A surface made largely of alanine, leucine and isoleucine offers a binder few charges to pair with, and poses the problem of covering nonpolar side chains while satisfying the polar groups scattered among them. The site studied here, on a DUF721 domain-containing protein from unclassified Acidobacteriota, was of this kind, with helices and short loops that also presented phenylalanine, threonine and some basic residues. Nothing was tested at the bench, and all structures and effects on binding are a model's predictions.

Target sequence: MERIDVTAPRAIVLALNRQPTTAGKVLFAWTLSAGAPLARAARASWHDGVLYLDPRTDTWRRELVRARPTLLGRLGGLLGPDAVRTIVITGTEDAR

Starting design, a minibinder of 81 residues: SEEEKAKALMLELELFEAKQRAEGMSREEARRERREIFRKGVRELGSLELVFKVAALYLELFPDGLEEVSEVIEEAIREAQ

Predicted complex (target, then binder):
Amino acid sequence: MERIDVTAPRAIVLALNRQPTTAGKVLFAWTLSAGAPLARAARASWHDGVLYLDPRTDTWRRELVRARPTLLGRLGGLLGPDAVRTIVITGTEDAR
Amino acid sequence: SEEEKAKALMLELELFEAKQRAEGMSREEARRERREIFRKGVRELGSLELVFKVAALYLELFPDGLEEVSEVIEEAIREAQ
Repeated sequence: MERIDVTAPRAIVLALNRQPTTAGKVLFAWTLSAGAPLARAARASWHDGVLYLDPRTDTWRRELVRARPTLLGRLGGLLGPDAVRTIVITGTEDAR
Repeated sequence: SEEEKAKALMLELELFEAKQRAEGMSREEARRERREIFRKGVRELGSLELVFKVAALYLELFPDGLEEVSEVIEEAIREAQ
């Protein structure tokens, strides 16, 4: 299975950068950054610079927490640094 | 409404994904048909916001569909300008 992370075709990256930041754009970039398996493992929403991830299981929660710095980097590459300032993983006591 | 059109398109894609598994469609035939379902539905959406949301689902359903998504997204952005 091919990854669909920051190696997305240059054309789609340019198209994303010409569009205003919206929840739909962020969620699409999230799917590109995470890849299909991880994207299916959590419900995602975006509001005011924060990407909220609601993992389906505690196992996926641990995977998301571990992957958070990498995902922020990939999202910054696709969207610029201001679109997603932080990722909050819900279902944790420290939903940081 | 546009949201109802997007939901209908999402459902159509989910149903096609199940159909291709049940019928044993060739990889090439399935790719051609899902791309046309996606393109046709996207043309009826008036919001790039909704187009991006459907595109995200498309990649979840069809992980090997990045080229199709890129093509349809570029068309949609061009038409919105």

The binder met the target mainly through its third and fourth helices. From helix 3, E49 hydrogen-bonded to the target around T22 and G24, F52 and K53 lay close by, A55 and L59 touched target F28, and E60 reached target A39 and R40. P63, in the following loop, rested on target A36. From helix 4, V69, I73 and I77 met target F28, I12 and A15, respectively. Each mutant was compared with the template, meaning the best design up to that point, which at first was the starting design. Mutations are always in the binder.

The first mutant, E49->L, scored far below the template. The glutamate on helix 3 had made hydrogen bonds to target T22 and to the backbone of target G24. With leucine, the model could not place the binder reliably. Leucine has no side-chain oxygen to accept a hydrogen bond, so the loss of those polar links was the likely cause.

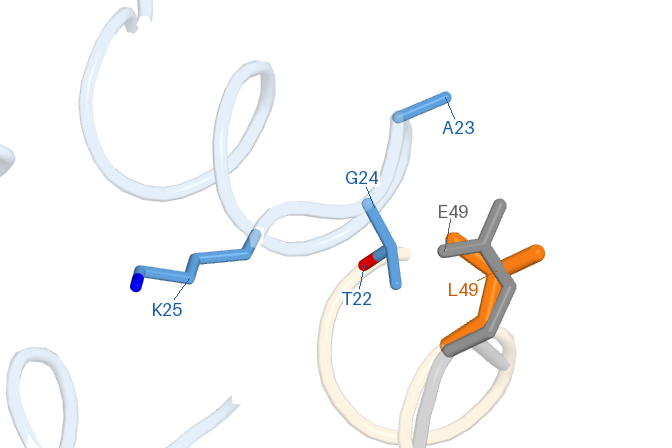
E49->L laid onto the template's pose near target T22, A23, G24 and K25, with the old side chain gray, the new one orange and the target's residues blue. Throughout, dashed lines are the polar contacts of just the one model drawn; only those that persist from model to model count as bonds in the text.

E60->D, farther along helix 3, scored below the template. E60 had rested against target A39 and R40 and formed a backbone hydrogen bond with R40, whereas the mutant's position on the target was uncertain. Aspartate keeps the charge but is one methylene shorter, which suggested that length mattered here.

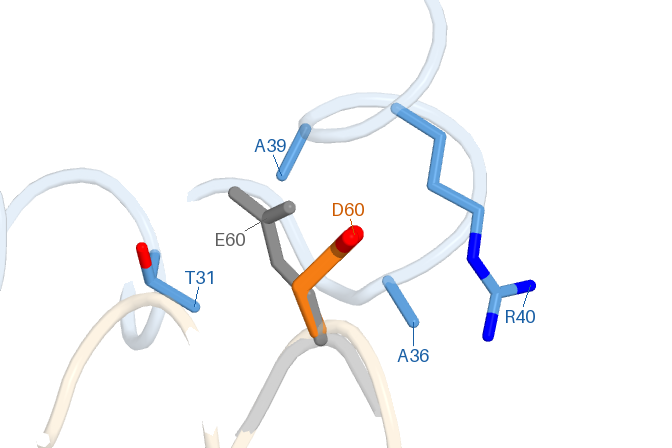
E60->D beside target T31, A36, A39 and R40.

On helix 4, E74->Y scored about level with the template. The glutamate had only grazed target A11 and I12, and the tyrosine settled against A11. A firmer contact with one small side chain evidently brought no net benefit, and the mutation was not kept.

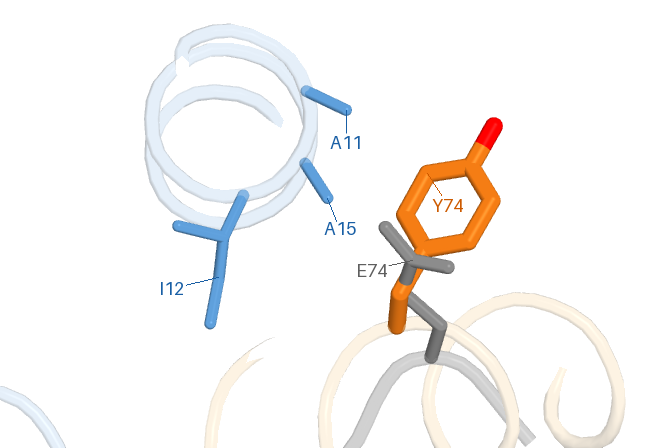
E74->Y near target A11, I12 and A15.

With F52->V, the design scored far below the template. The phenylalanine on helix 3 had lain among target L16, Q19, G24, K25 and F28, and no dependable complex emerged without it. Valine is also hydrophobic, but it is short and branches close to the backbone, so it probably could not span the space the ring had filled.

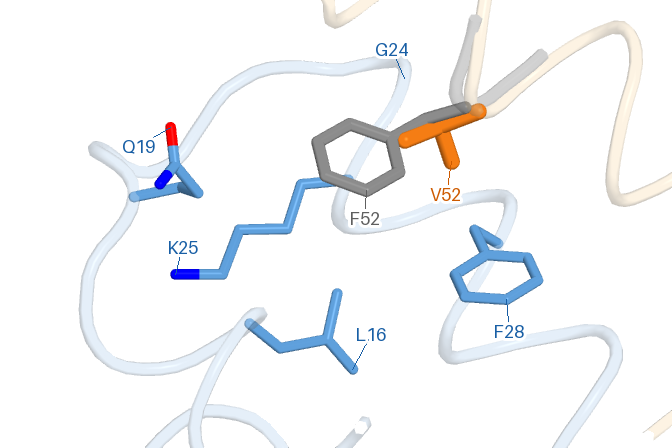
F52->V superposed on the template's pose, among target L16, Q19, G24, K25 and F28.

L57->T scored much the same as the template. Although this position belonged to helix 3, neither leucine nor threonine made a lasting contact with the target. That probably explained why a smaller, more polar residue was tolerated. The template kept its leucine.

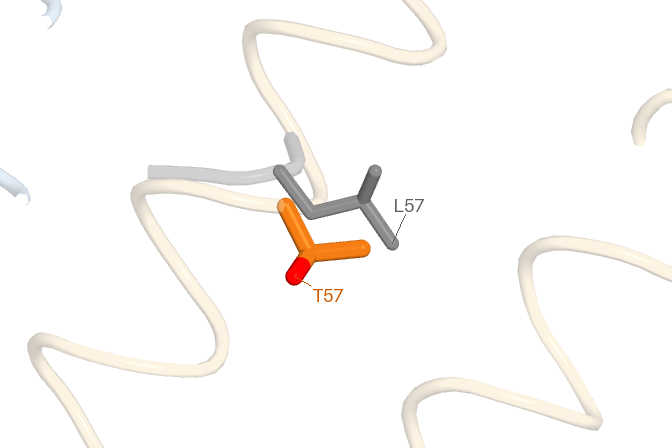
L57->T, with no target residue near enough to be drawn.

The mutant F52->S scored far below the template. As with valine, the ring's contacts from target L16 to F28 gave way to an uncertain placement. Serine is both small and polar, and would have left this largely nonpolar hollow unfilled. Since valine had also fared badly, polarity alone was unlikely to be the explanation.

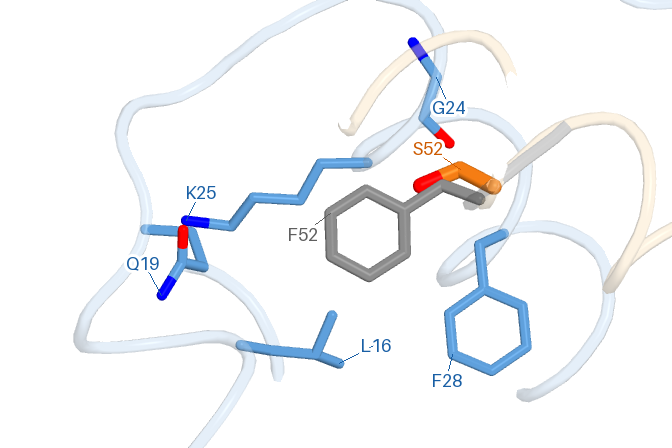
F52->S overlaid on the template's pose, with target L16, Q19, G24, K25 and F28.

V69->M, on helix 4, scored below the template. The valine had leaned on target F28, and with methionine the model settled on no trustworthy arrangement. Both residues are nonpolar, so shape was the likelier issue: a longer, flexible chain may have been hard to accommodate where a compact one had fitted.

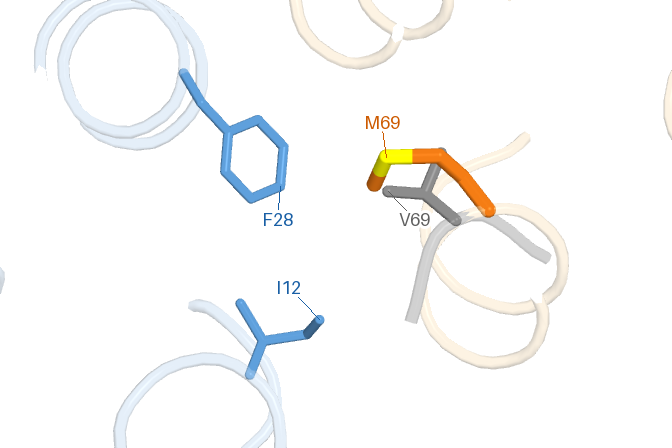
V69->M next to target I12 and F28.

E74->L scored above the template and was carried forward. Where the glutamate had merely brushed target A11 and I12, leucine made proper contact with both. The mutation removed a charge from beside a nonpolar patch and supplied a branched hydrocarbon to cover it. Tyrosine had engaged only A11, so the gain plausibly came from leucine's better fit to this stretch of target helix.

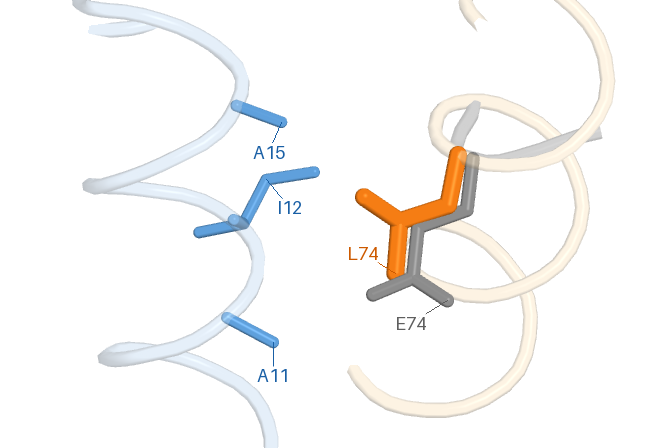
E74->L alongside target A11, I12 and A15.

E49->L was then made on the template carrying L74, and it scored far below that template. The hydrogen bonds to target T22 and the G24 backbone were no longer possible, and the binder again had no well-defined position. Better nonpolar contact on helix 4 apparently could not stand in for these polar links on helix 3.

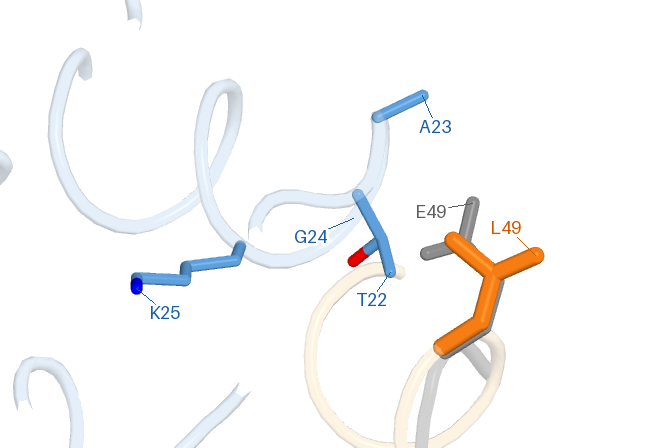
E49->L in the L74 background, near target T22, A23, G24 and K25.

K53->R scored above the template, and the design with both R53 and L74 became the new template. Lysine and arginine each lay against target G24 from helix 3, so the contacts did not explain the gain. Arginine keeps the positive charge but spreads it over a broad, flat group, which might sit well over a glycine, though that remained a conjecture.

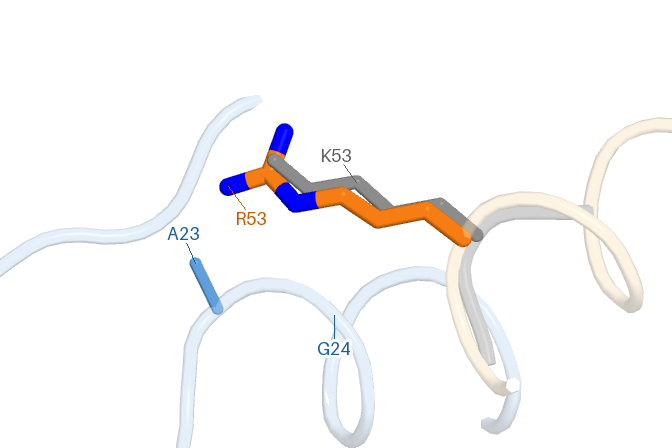
K53->R by target A23 and G24.

Next, A55->L scored far below the template. Both side chains touched target F28 from helix 3, but the surroundings changed. Binder L66 gained contacts with target I12 and F28, while V69 lost F28 and I73 lost I12. The larger residue seemed to have wedged into a tight space and displaced helix 4. New hydrophobic contacts can come at the expense of better ones already in place.

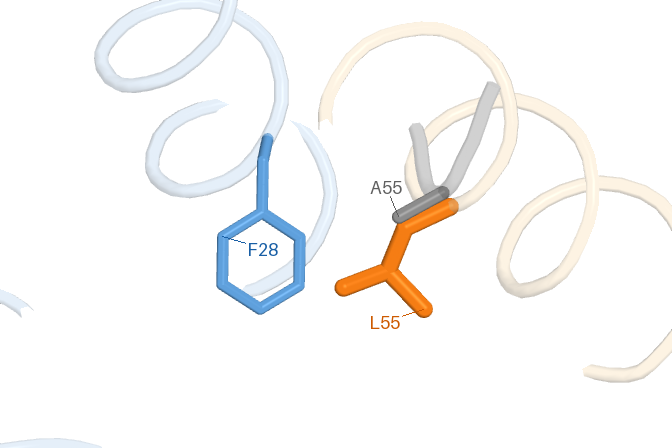
A55->L against target F28.

The mutant L74->F scored far below the template. In this template, the leucine's steady partner was target A11, and phenylalanine touched both A11 and A15. Elsewhere, however, binder L59 came away from target T31 and I73 from target I12. The rigid ring may have changed how the binder sat. Neither aromatic residue tried here had improved on what it replaced, which pointed to a preference for a moderate aliphatic shape.

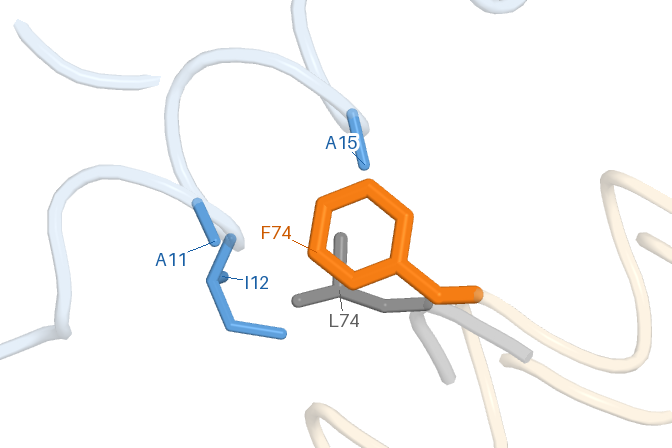
L74->F facing target A11, I12 and A15.

E49->M scored far below the template. Methionine lay against target T22 and G24, the same residues the glutamate had engaged, but it made neither hydrogen bond. This helped to separate filling the space from satisfying its chemistry. Together with the leucine mutants, it implied that the target's hydroxyl and backbone needed a polar partner.

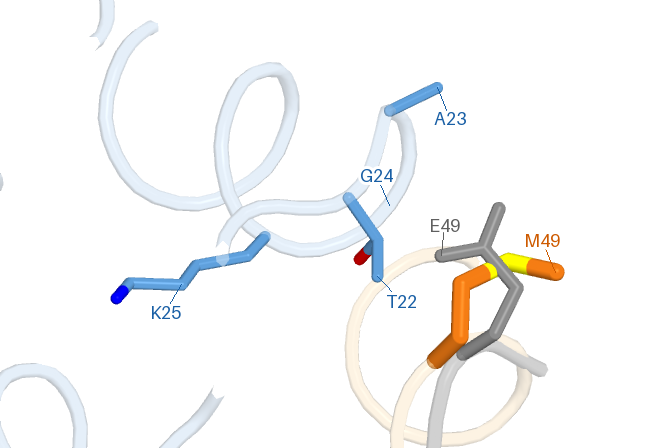
E49->M close to target T22, A23, G24 and K25.

A56->V, on helix 3, scored below the template. The alanine touched target F28 in this template, and valine kept that contact while adding target L27. Binder L59, about a turn along the helix, lost both target F28 and L32. The two extra methyl groups probably held the helix slightly off the surface, a milder version of the crowding inferred at position 55.

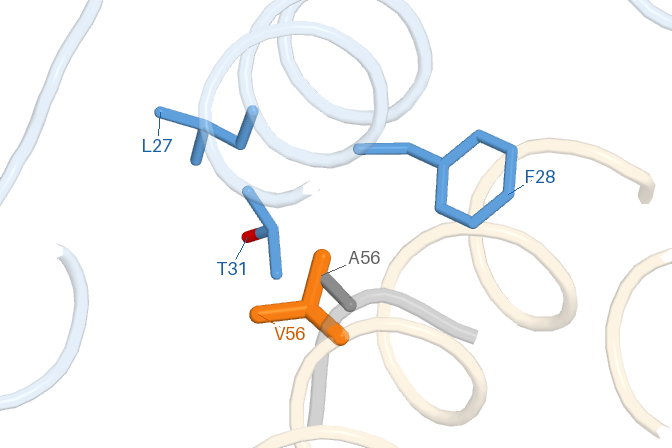
A56->V with target L27, F28 and T31.

F52->M scored far below the template. Methionine reached the same target residues as the phenylalanine did at this stage, namely L16, G24, K25 and F28, although binder I77 lost its contact with target Q19. The identity of the neighbors therefore said little about the size of the drop. Taken with valine and serine, the result suggested that the hollow called for a broad, rigid ring, which a thin, flexible chain could not imitate.

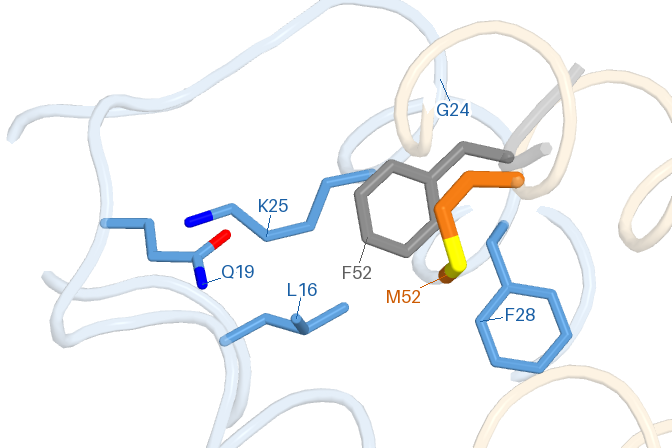
F52->M amid target L16, Q19, G24, K25 and F28.

On helix 4, I73->Y scored far below the template. The isoleucine had sat against target I12, one branched hydrocarbon on another, and the tyrosine mutant could not be positioned with confidence. Its ring may have been too large, or its hydroxyl poorly suited to the nonpolar surroundings. This one mutant could not distinguish the two.

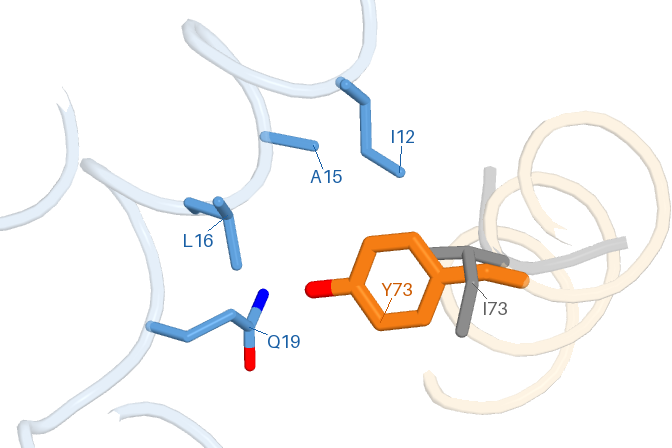
I73->Y near target I12, A15, L16 and Q19.

E49->D scored above the template and replaced it, adding D49 to R53 and L74. Aspartate preserved the hydrogen bonds to target T22 and the G24 backbone, and also nestled against T22. Unlike leucine and methionine, it retained the carboxylate. Its shorter chain plausibly brought that group into place with a closer fit and less flexibility to give up.

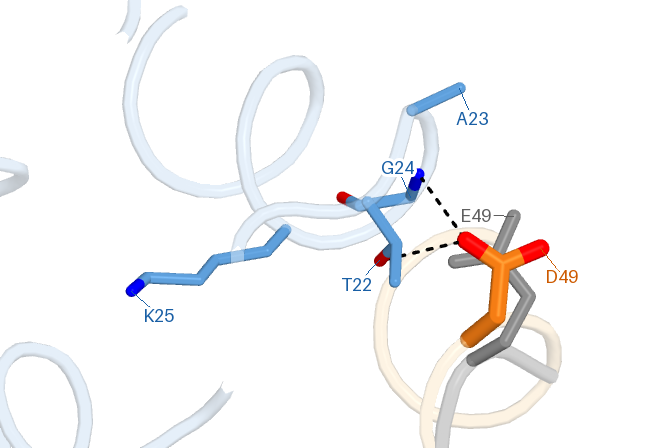
E49->D beside target T22, A23, G24 and K25.

E60->D, made on this updated template, scored below it. The aspartate kept the backbone hydrogen bond and the contact with target R40, but no longer reached A39. Binder L59 also lost target L32, while I77 gained target A15. As in the earlier attempt, the shorter chain seemed to cover this end of the site less well. The same exchange of acids had thus helped at position 49 and hurt at position 60, presumably because the distances to be bridged differed.

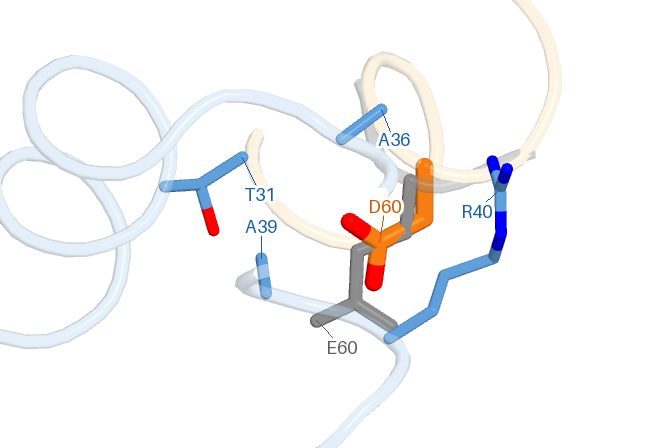
E60->D in the background carrying D49, R53 and L74, near target T31, A36, A39 and R40.

The best design overall combined E49->D, K53->R and E74->L. It scored far above the starting design, and its interface was predicted with confidence.

Final design: SEEEKAKALMLELELFEAKQRAEGMSREEARRERREIFRKGVRELGSLDLVFRVAALYLELFPDGLEEVSEVILEAIREAQ

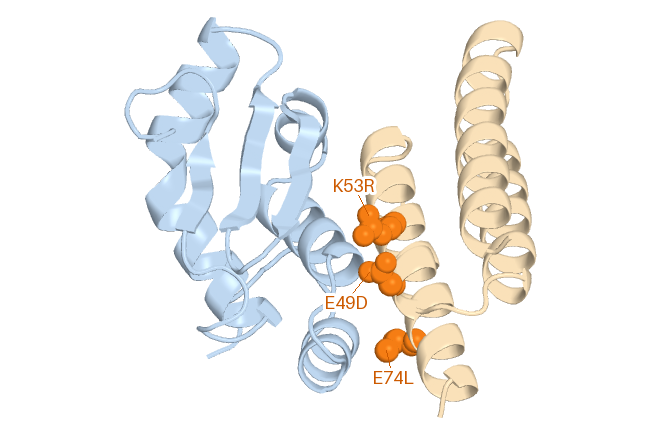
The whole final complex, with the target pale blue, the binder pale orange and the side chains that differ from the start as orange spheres.

For this target, the predictions favored a hydrophobic center with a precise polar attachment beside it. The center was target F28, surrounded in the final design by binder F52, A55, L59, V69 and I73. Position 52 called for phenylalanine, which also covered target L16, G24 and K25, and none of the nonaromatic replacements came close. Positions 55 and 56 did best with alanine, and 69 with compact valine. The polar attachment was a carboxylate at 49, preferably aspartate, hydrogen-bonded to target T22 and the G24 backbone. Nearby, arginine was preferred to lysine at 53.

Toward the edges, the predictions favored the longer glutamate at 60, against target A39 and R40, and branched aliphatic residues on helix 4, with I73 on target I12 and L74 on A11 and I12. Binder P63, L66 and I77 completed the interface at target A36, P9 and Q19, but were never varied. The changes to avoid, as modelled, were nonpolar residues at 49, loss of the ring at 52, shortening at 60, added bulk around target F28, and aromatic rings in place of the aliphatic side chains at 73 and 74.